The target is an SRPBCC family protein from a Nitrososphaerota archaeon.

Target sequence: MPTFERSIEIAASPETVWKIAADPSLIPKVFPDVISVTTDRPGLAQVGQKVTVTAKVAGRRVQATTENTEVIPNKKLVLKQLPGGFMKTFVSTYTFEPANKGTRMTSKAEYEASAGYLGKFLSVLVVNRTVKKNLELSVKNVKELAELKELPASKSG

Starting binder sequence: DPLPDQPESDEDFRGFMEALREVAADRAPPGFDVSTSEVRPGVQRLAASRRHPDGSRTVVVAIDVAREDAYQPEMEGRFMNFLDAVKRAAQ

All structures and outcomes here are computed predictions, not measurements, and real binding may differ.

## Trial 1: E11K and A19L

In the binder's first helix, Glu11 grazes target Lys56 and Ala19 rests against target Ala58. Together, E11K and A19L are likely detrimental to binding relative to the starting design, which stays the current lead. The variant cannot be placed reliably on the target. Lysine may repel Lys56, or leucine may crowd Ala58, but the effects cannot be separated.

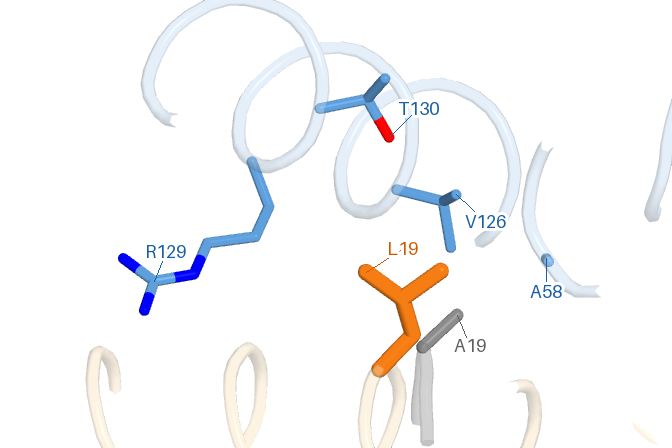
A19L near target Ala58, Val126, Arg129 and Thr130, with the old side chain gray, the new one orange and target residues blue. The close-ups each come from a single predicted structure, whose polar contacts are dashed; the text counts only contacts that most of the models share.

## Trial 2: F79H

Phe79, in the binder's second helix, lies against target Leu122. Basically, F79H pushes predicted binding upward, and the variant becomes the current lead. His79 only brushes target Ser123, but the binder shifts: its Pro4 meets target Arg60, its Phe16 forms a backbone hydrogen bond with target Ala58, and its Tyr71 moves from Arg60 to target Phe121. The gain may come from this repositioning more than from the histidine's own contact.

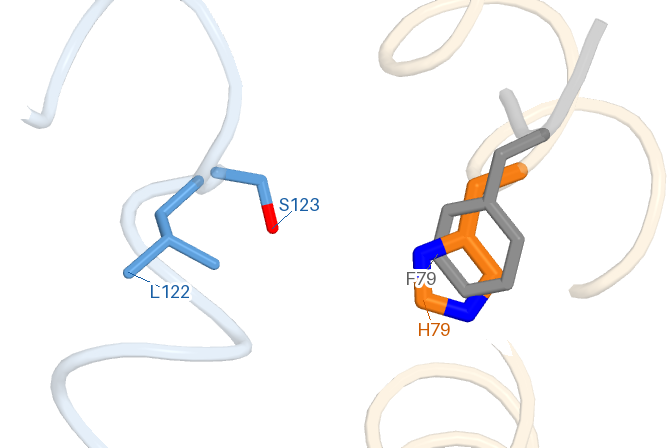
F79H beside target Leu122 and Ser123.

## Trial 3: P2V

Near the binder's N-terminus, Pro2 lightly touches target Arg60. The binder carrying P2V roughly matches the current lead in predicted binding, and the swap is not kept. Val2 finds no lasting partner. Gains elsewhere, such as a salt bridge from binder Asp5 to target Lys120, may offset losses such as binder Pro4's contact with Arg60.

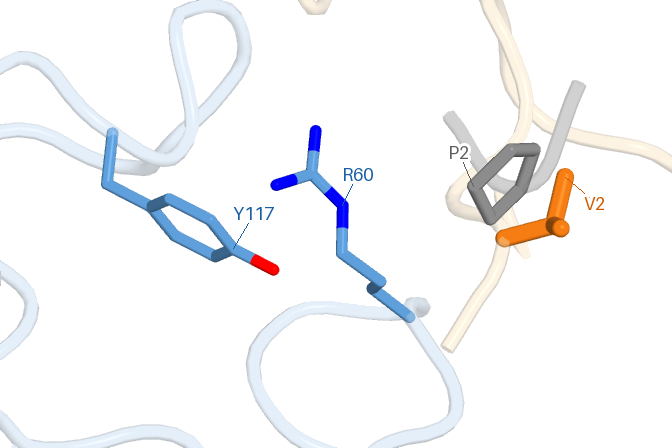
P2V with target Arg60 and Tyr117.

## Trial 4: D12L

Asp12, in the binder's first helix, forms a salt bridge with target Lys56 and sits against target Gly59. Swapping in D12L is expected to leave a far weaker binder, so the current lead stands. No reliable binding arrangement emerges. Leucine cannot pair with the lysine's positive charge, which suggests that the salt bridge is an important anchor.

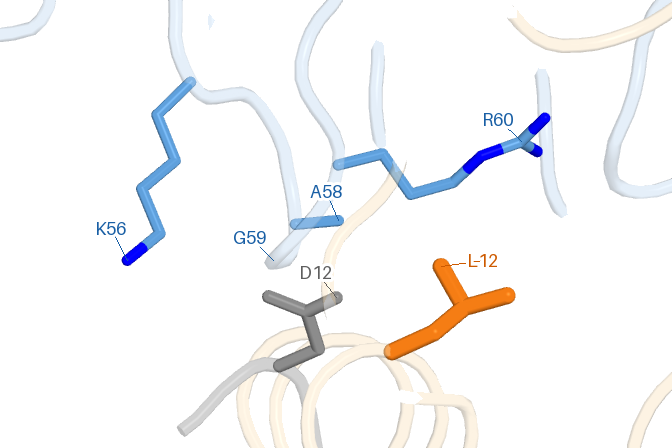
D12L near target Lys56, Ala58, Gly59 and Arg60.

## Trial 5: Y71A

Tyr71, in a binder loop, leans on target Phe121. Set against the current lead, the Y71A variant is predicted to be inferior, and it is dropped. Ala71 just reaches target Arg60, while binder Leu3, Pro4 and Phe16 also lose contacts. A methyl group probably cannot fill the space that the aromatic ring occupies beside Phe121.

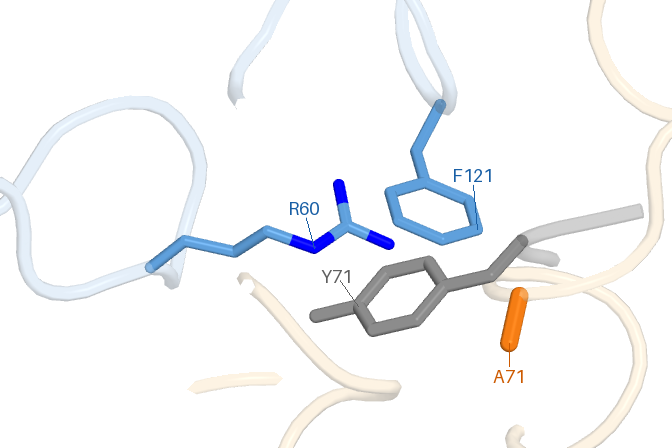
Y71A with target Arg60 and Phe121.

## Trial 6: E76S

In the current lead, Glu76 of the second helix contacts target Ser123. The E76S variant is modelled as a weaker binder and is set aside. Ser76 still touches Ser123, so the local contacts do not explain the decline. Farther off, binder Phe16 gains contact with target Phe121 but loses its backbone hydrogen bond to target Ala58.

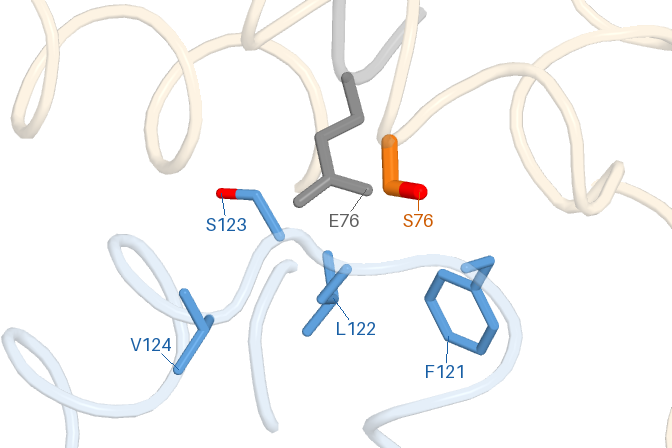
E76S beside target Phe121, Leu122, Ser123 and Val124.

## Trial 7: G15F

Gly15, in the binder's first helix, skims target Ala58 and Gly59. G15F is likely to be severely detrimental to binding, and the current lead is retained. The variant has no dependable placement on the target. The helix probably passes too close to this target loop to leave room for a phenyl ring.

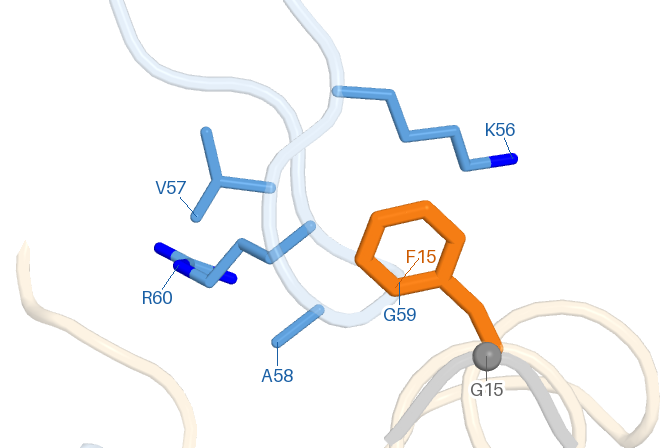
G15F laid onto the earlier design's pose, near target Lys56, Ala58, Gly59 and Arg60.

## Trial 8: L3P

Leu3, in the binder's N-terminal loop, touches target Arg60, Tyr117, Lys120 and Phe121. L3P leaves predicted binding about where it was and is not adopted. Pro3 keeps only the contact with Phe121, suggesting that the leucine's longer reach adds little at this stage.

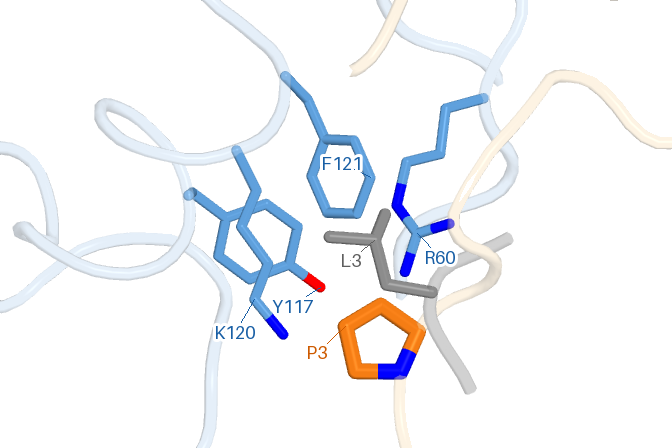
L3P with target Arg60, Tyr117, Lys120 and Phe121.

## Trial 9: E76H

This trial returns to binder Glu76, next to target Ser123. The binder carrying E76H underperforms the current lead in predicted binding and is discarded. His76 keeps the Ser123 contact, while binder Pro4 leaves target Arg60 and binder Glu11 loses a salt bridge to target Lys56. Both losses also occur with the neutral P2V, so the cause remains unclear.

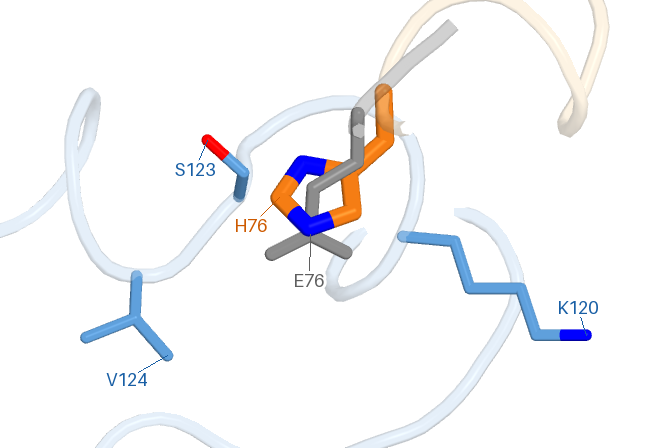
E76H near target Lys120, Ser123 and Val124.

## Trial 10: R27H and E76G

Binder Arg27, in the first helix, lies against target Leu125, and binder Glu76 against target Ser123. Swapping in R27H and E76G is expected to give a stronger binder, and both enter the current lead. His27 stays on Leu125, while Gly76 makes a backbone-to-backbone hydrogen bond with target Phe121. Binder Pro4 gains a backbone hydrogen bond to target Arg60, and binder Glu8 a salt bridge to target Arg61. Having no side chain may let glycine approach more closely than glutamate, serine or histidine, though neither swap can be credited alone.

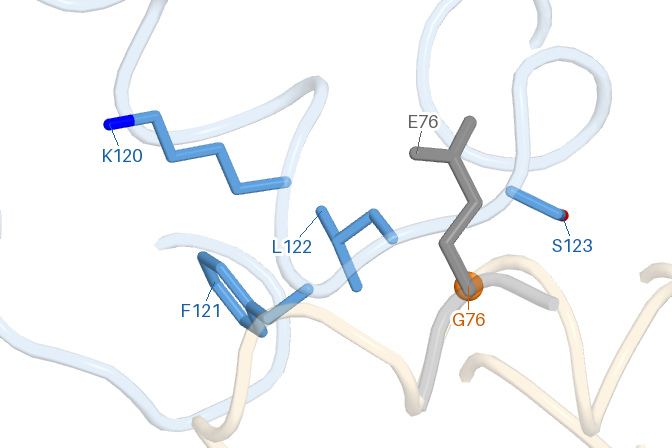
E76G with target Lys120, Phe121, Leu122 and Ser123, the old binder laid onto the new pose.

## Trial 11: Q44Y and Y71F

Gln44, on a binder strand, has no regular contact with the target. Binder Tyr71 now touches target Arg60 and Phe121 and hydrogen-bonds to the backbone of target Gly59 and Arg60. Set against the current lead, the variant with Q44Y and Y71F is predicted to be superior and replaces it. Tyr44 also stays clear of the target, and Phe71 keeps the ring contacts without the hydrogen bonds. The hydroxyl therefore seems dispensable, but the contacts do not reveal which swap brings the gain.

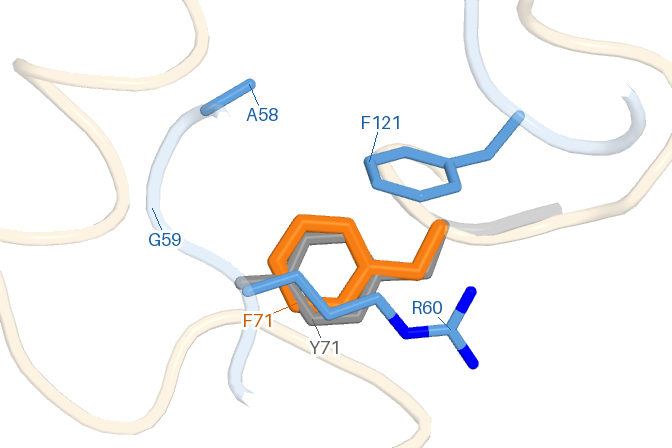
Y71F near target Ala58, Gly59, Arg60 and Phe121.

## Trial 12: L20F

Leu20, in the binder's first helix, makes glancing contact with target Val126. As a variant of the current lead, L20F is a weaker binder in the model and is not kept. Phe20 presses against target Leu122 and Val126, while binder Leu3 loses target Tyr117. The rigid ring may fit this spot awkwardly, since the added hydrophobic contact brings no net benefit.

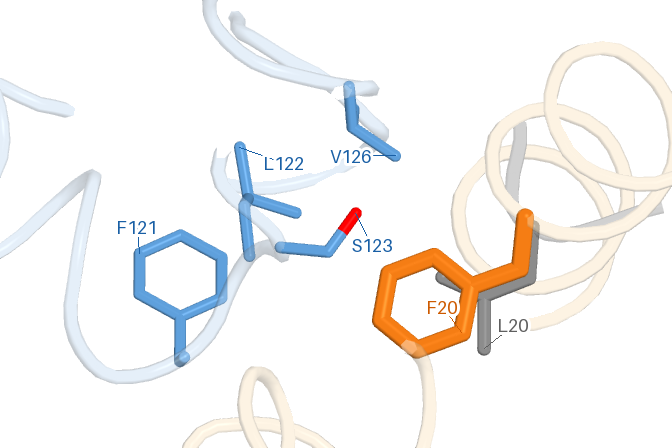
L20F with target Phe121, Leu122, Ser123 and Val126.

## Trial 13: A19T

Binder Ala19 still rests against target Ala58. A19T is likely beneficial for binding and joins the current lead. Thr19 touches both Ala58 and target Val126. Binder Leu3 moves from target Tyr117 to Leu118, and binder Pro73 and Gly76 engage target Lys120. Threonine appears large enough to span the gap between the target's loop and helix, where the leucine of trial 1 may have been too bulky.

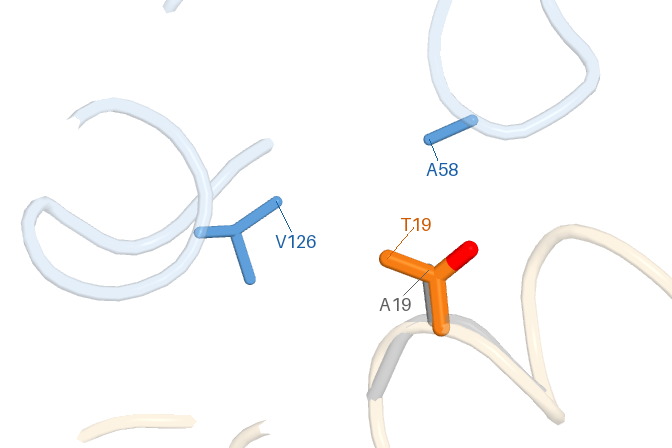
A19T beside target Ala58 and Val126.

## Trial 14: D5E and L20V

Asp5, in the binder's N-terminal loop, brushes target Arg60, and binder Leu20 grazes target Val126. Together, D5E and L20V push predicted binding sharply downward, and neither is kept. Both new residues lack stable contact with the target. Binder Leu3 also loses target Val62 and Leu118, and binder Pro4 loses target Arg61. Glutamate may unsettle the loop, or valine may suit the helix poorly, and either could be responsible.

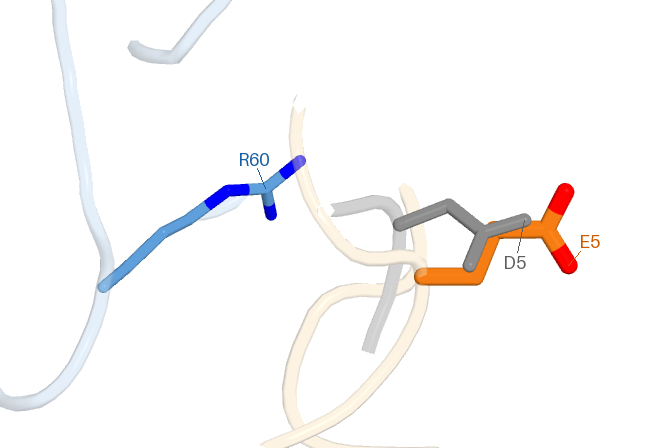
D5E near target Arg60.

## Trial 15: P4R

Binder Pro4 makes a backbone hydrogen bond to target Arg60 and nestles against target Arg61. The binder carrying P4R falls far below the current lead in predicted binding and is dropped. Arg4 holds no lasting contact, and binder Leu3 and Thr19 lose contacts too, although binder Asp5 gains a salt bridge to Arg60. The swap probably both loosens the loop and puts an unwelcome positive charge beside the target's arginines.

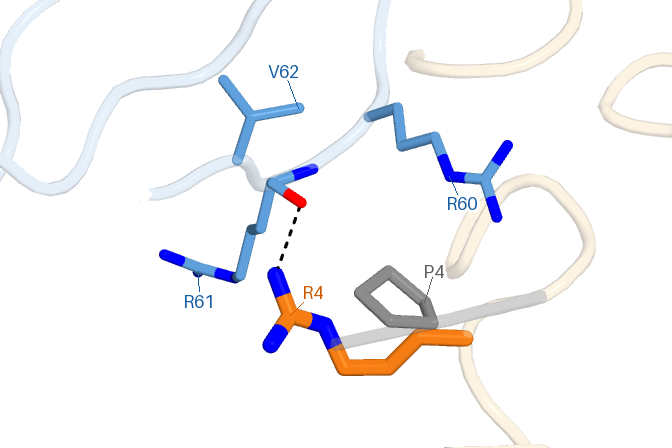
P4R with target Arg60, Arg61 and Val62.

## Trial 16: G76A

Binder Gly76 hydrogen-bonds, backbone to backbone, with target Lys120 and Phe121. Swapping in G76A is expected to leave a much weaker binder, so glycine stays. Ala76 touches Phe121 and target Leu122 and keeps the bond to Phe121, but not the one to Lys120. Binder Met75 loses Phe121, and binder Met80 loses target Val124. Even a methyl group seems enough to hinder the helix's close approach.

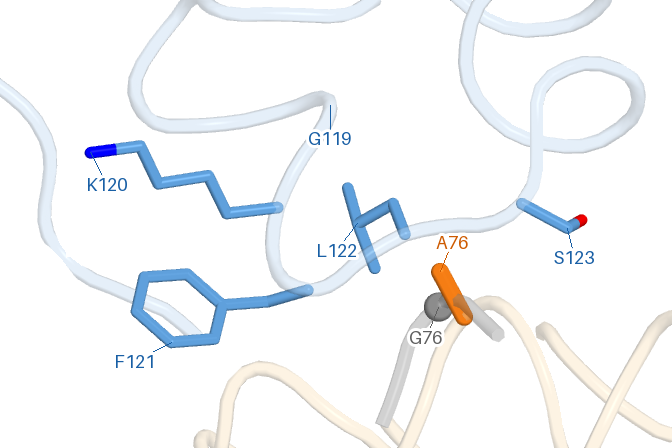
G76A near target Gly119, Lys120, Phe121, Leu122 and Ser123.

## What the target wants

The best design is the lead from trial 13, carrying A19T, R27H, Q44Y, Y71F, E76G and F79H. It is predicted to bind far better than the starting design, with a confidently modelled interface.

Final binder sequence: DPLPDQPESDEDFRGFMETLREVAADHAPPGFDVSTSEVRPGVYRLAASRRHPDGSRTVVVAIDVAREDAFQPEMGGRHMNFLDAVKRAAQ

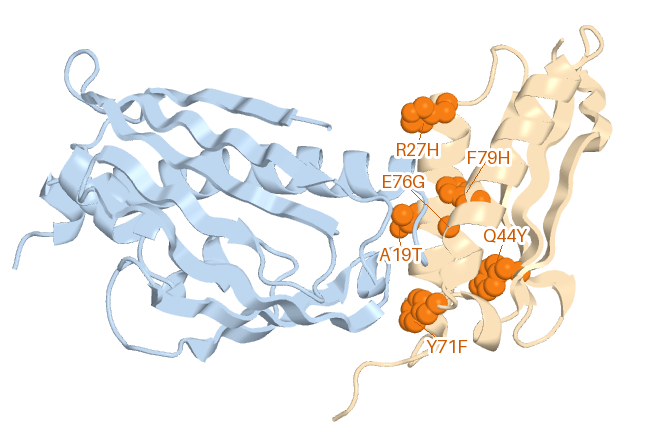
The final complex, with the target pale blue, the binder pale orange and side chains that differ from the start as orange spheres.

Along the target's basic stretch from Lys56 to Arg61, the predictions favor acidic and compact binder residues. Asp12 pairs with Lys56, Pro4 fits against Arg60 and Arg61, and Gly15 leaves room for the loop at Ala58 and Gly59. Binder Glu8 and Glu22 add salt bridges to target Arg61 and Arg129, though neither was varied.

Along the target's largely hydrophobic stretch from Lys120 to Val126, the predictions favor a close fit. The binder does best with glycine at 76 for backbone hydrogen bonds, an aromatic ring at 71 against Phe121, threonine at 19 between Ala58 and Val126, and histidine at 79, which ends up hydrogen-bonded to Ser123. Binder Phe16, Val23 and Met80, all untested, supply further hydrophobic contact, while positions 2 and 3 tolerated the swaps tried.

The predictions argue against removing the charge at binder position 12, placing arginine at 4, trimming 71 to alanine, putting a bulky ring at 15 or 20, or giving 76 even a small side chain.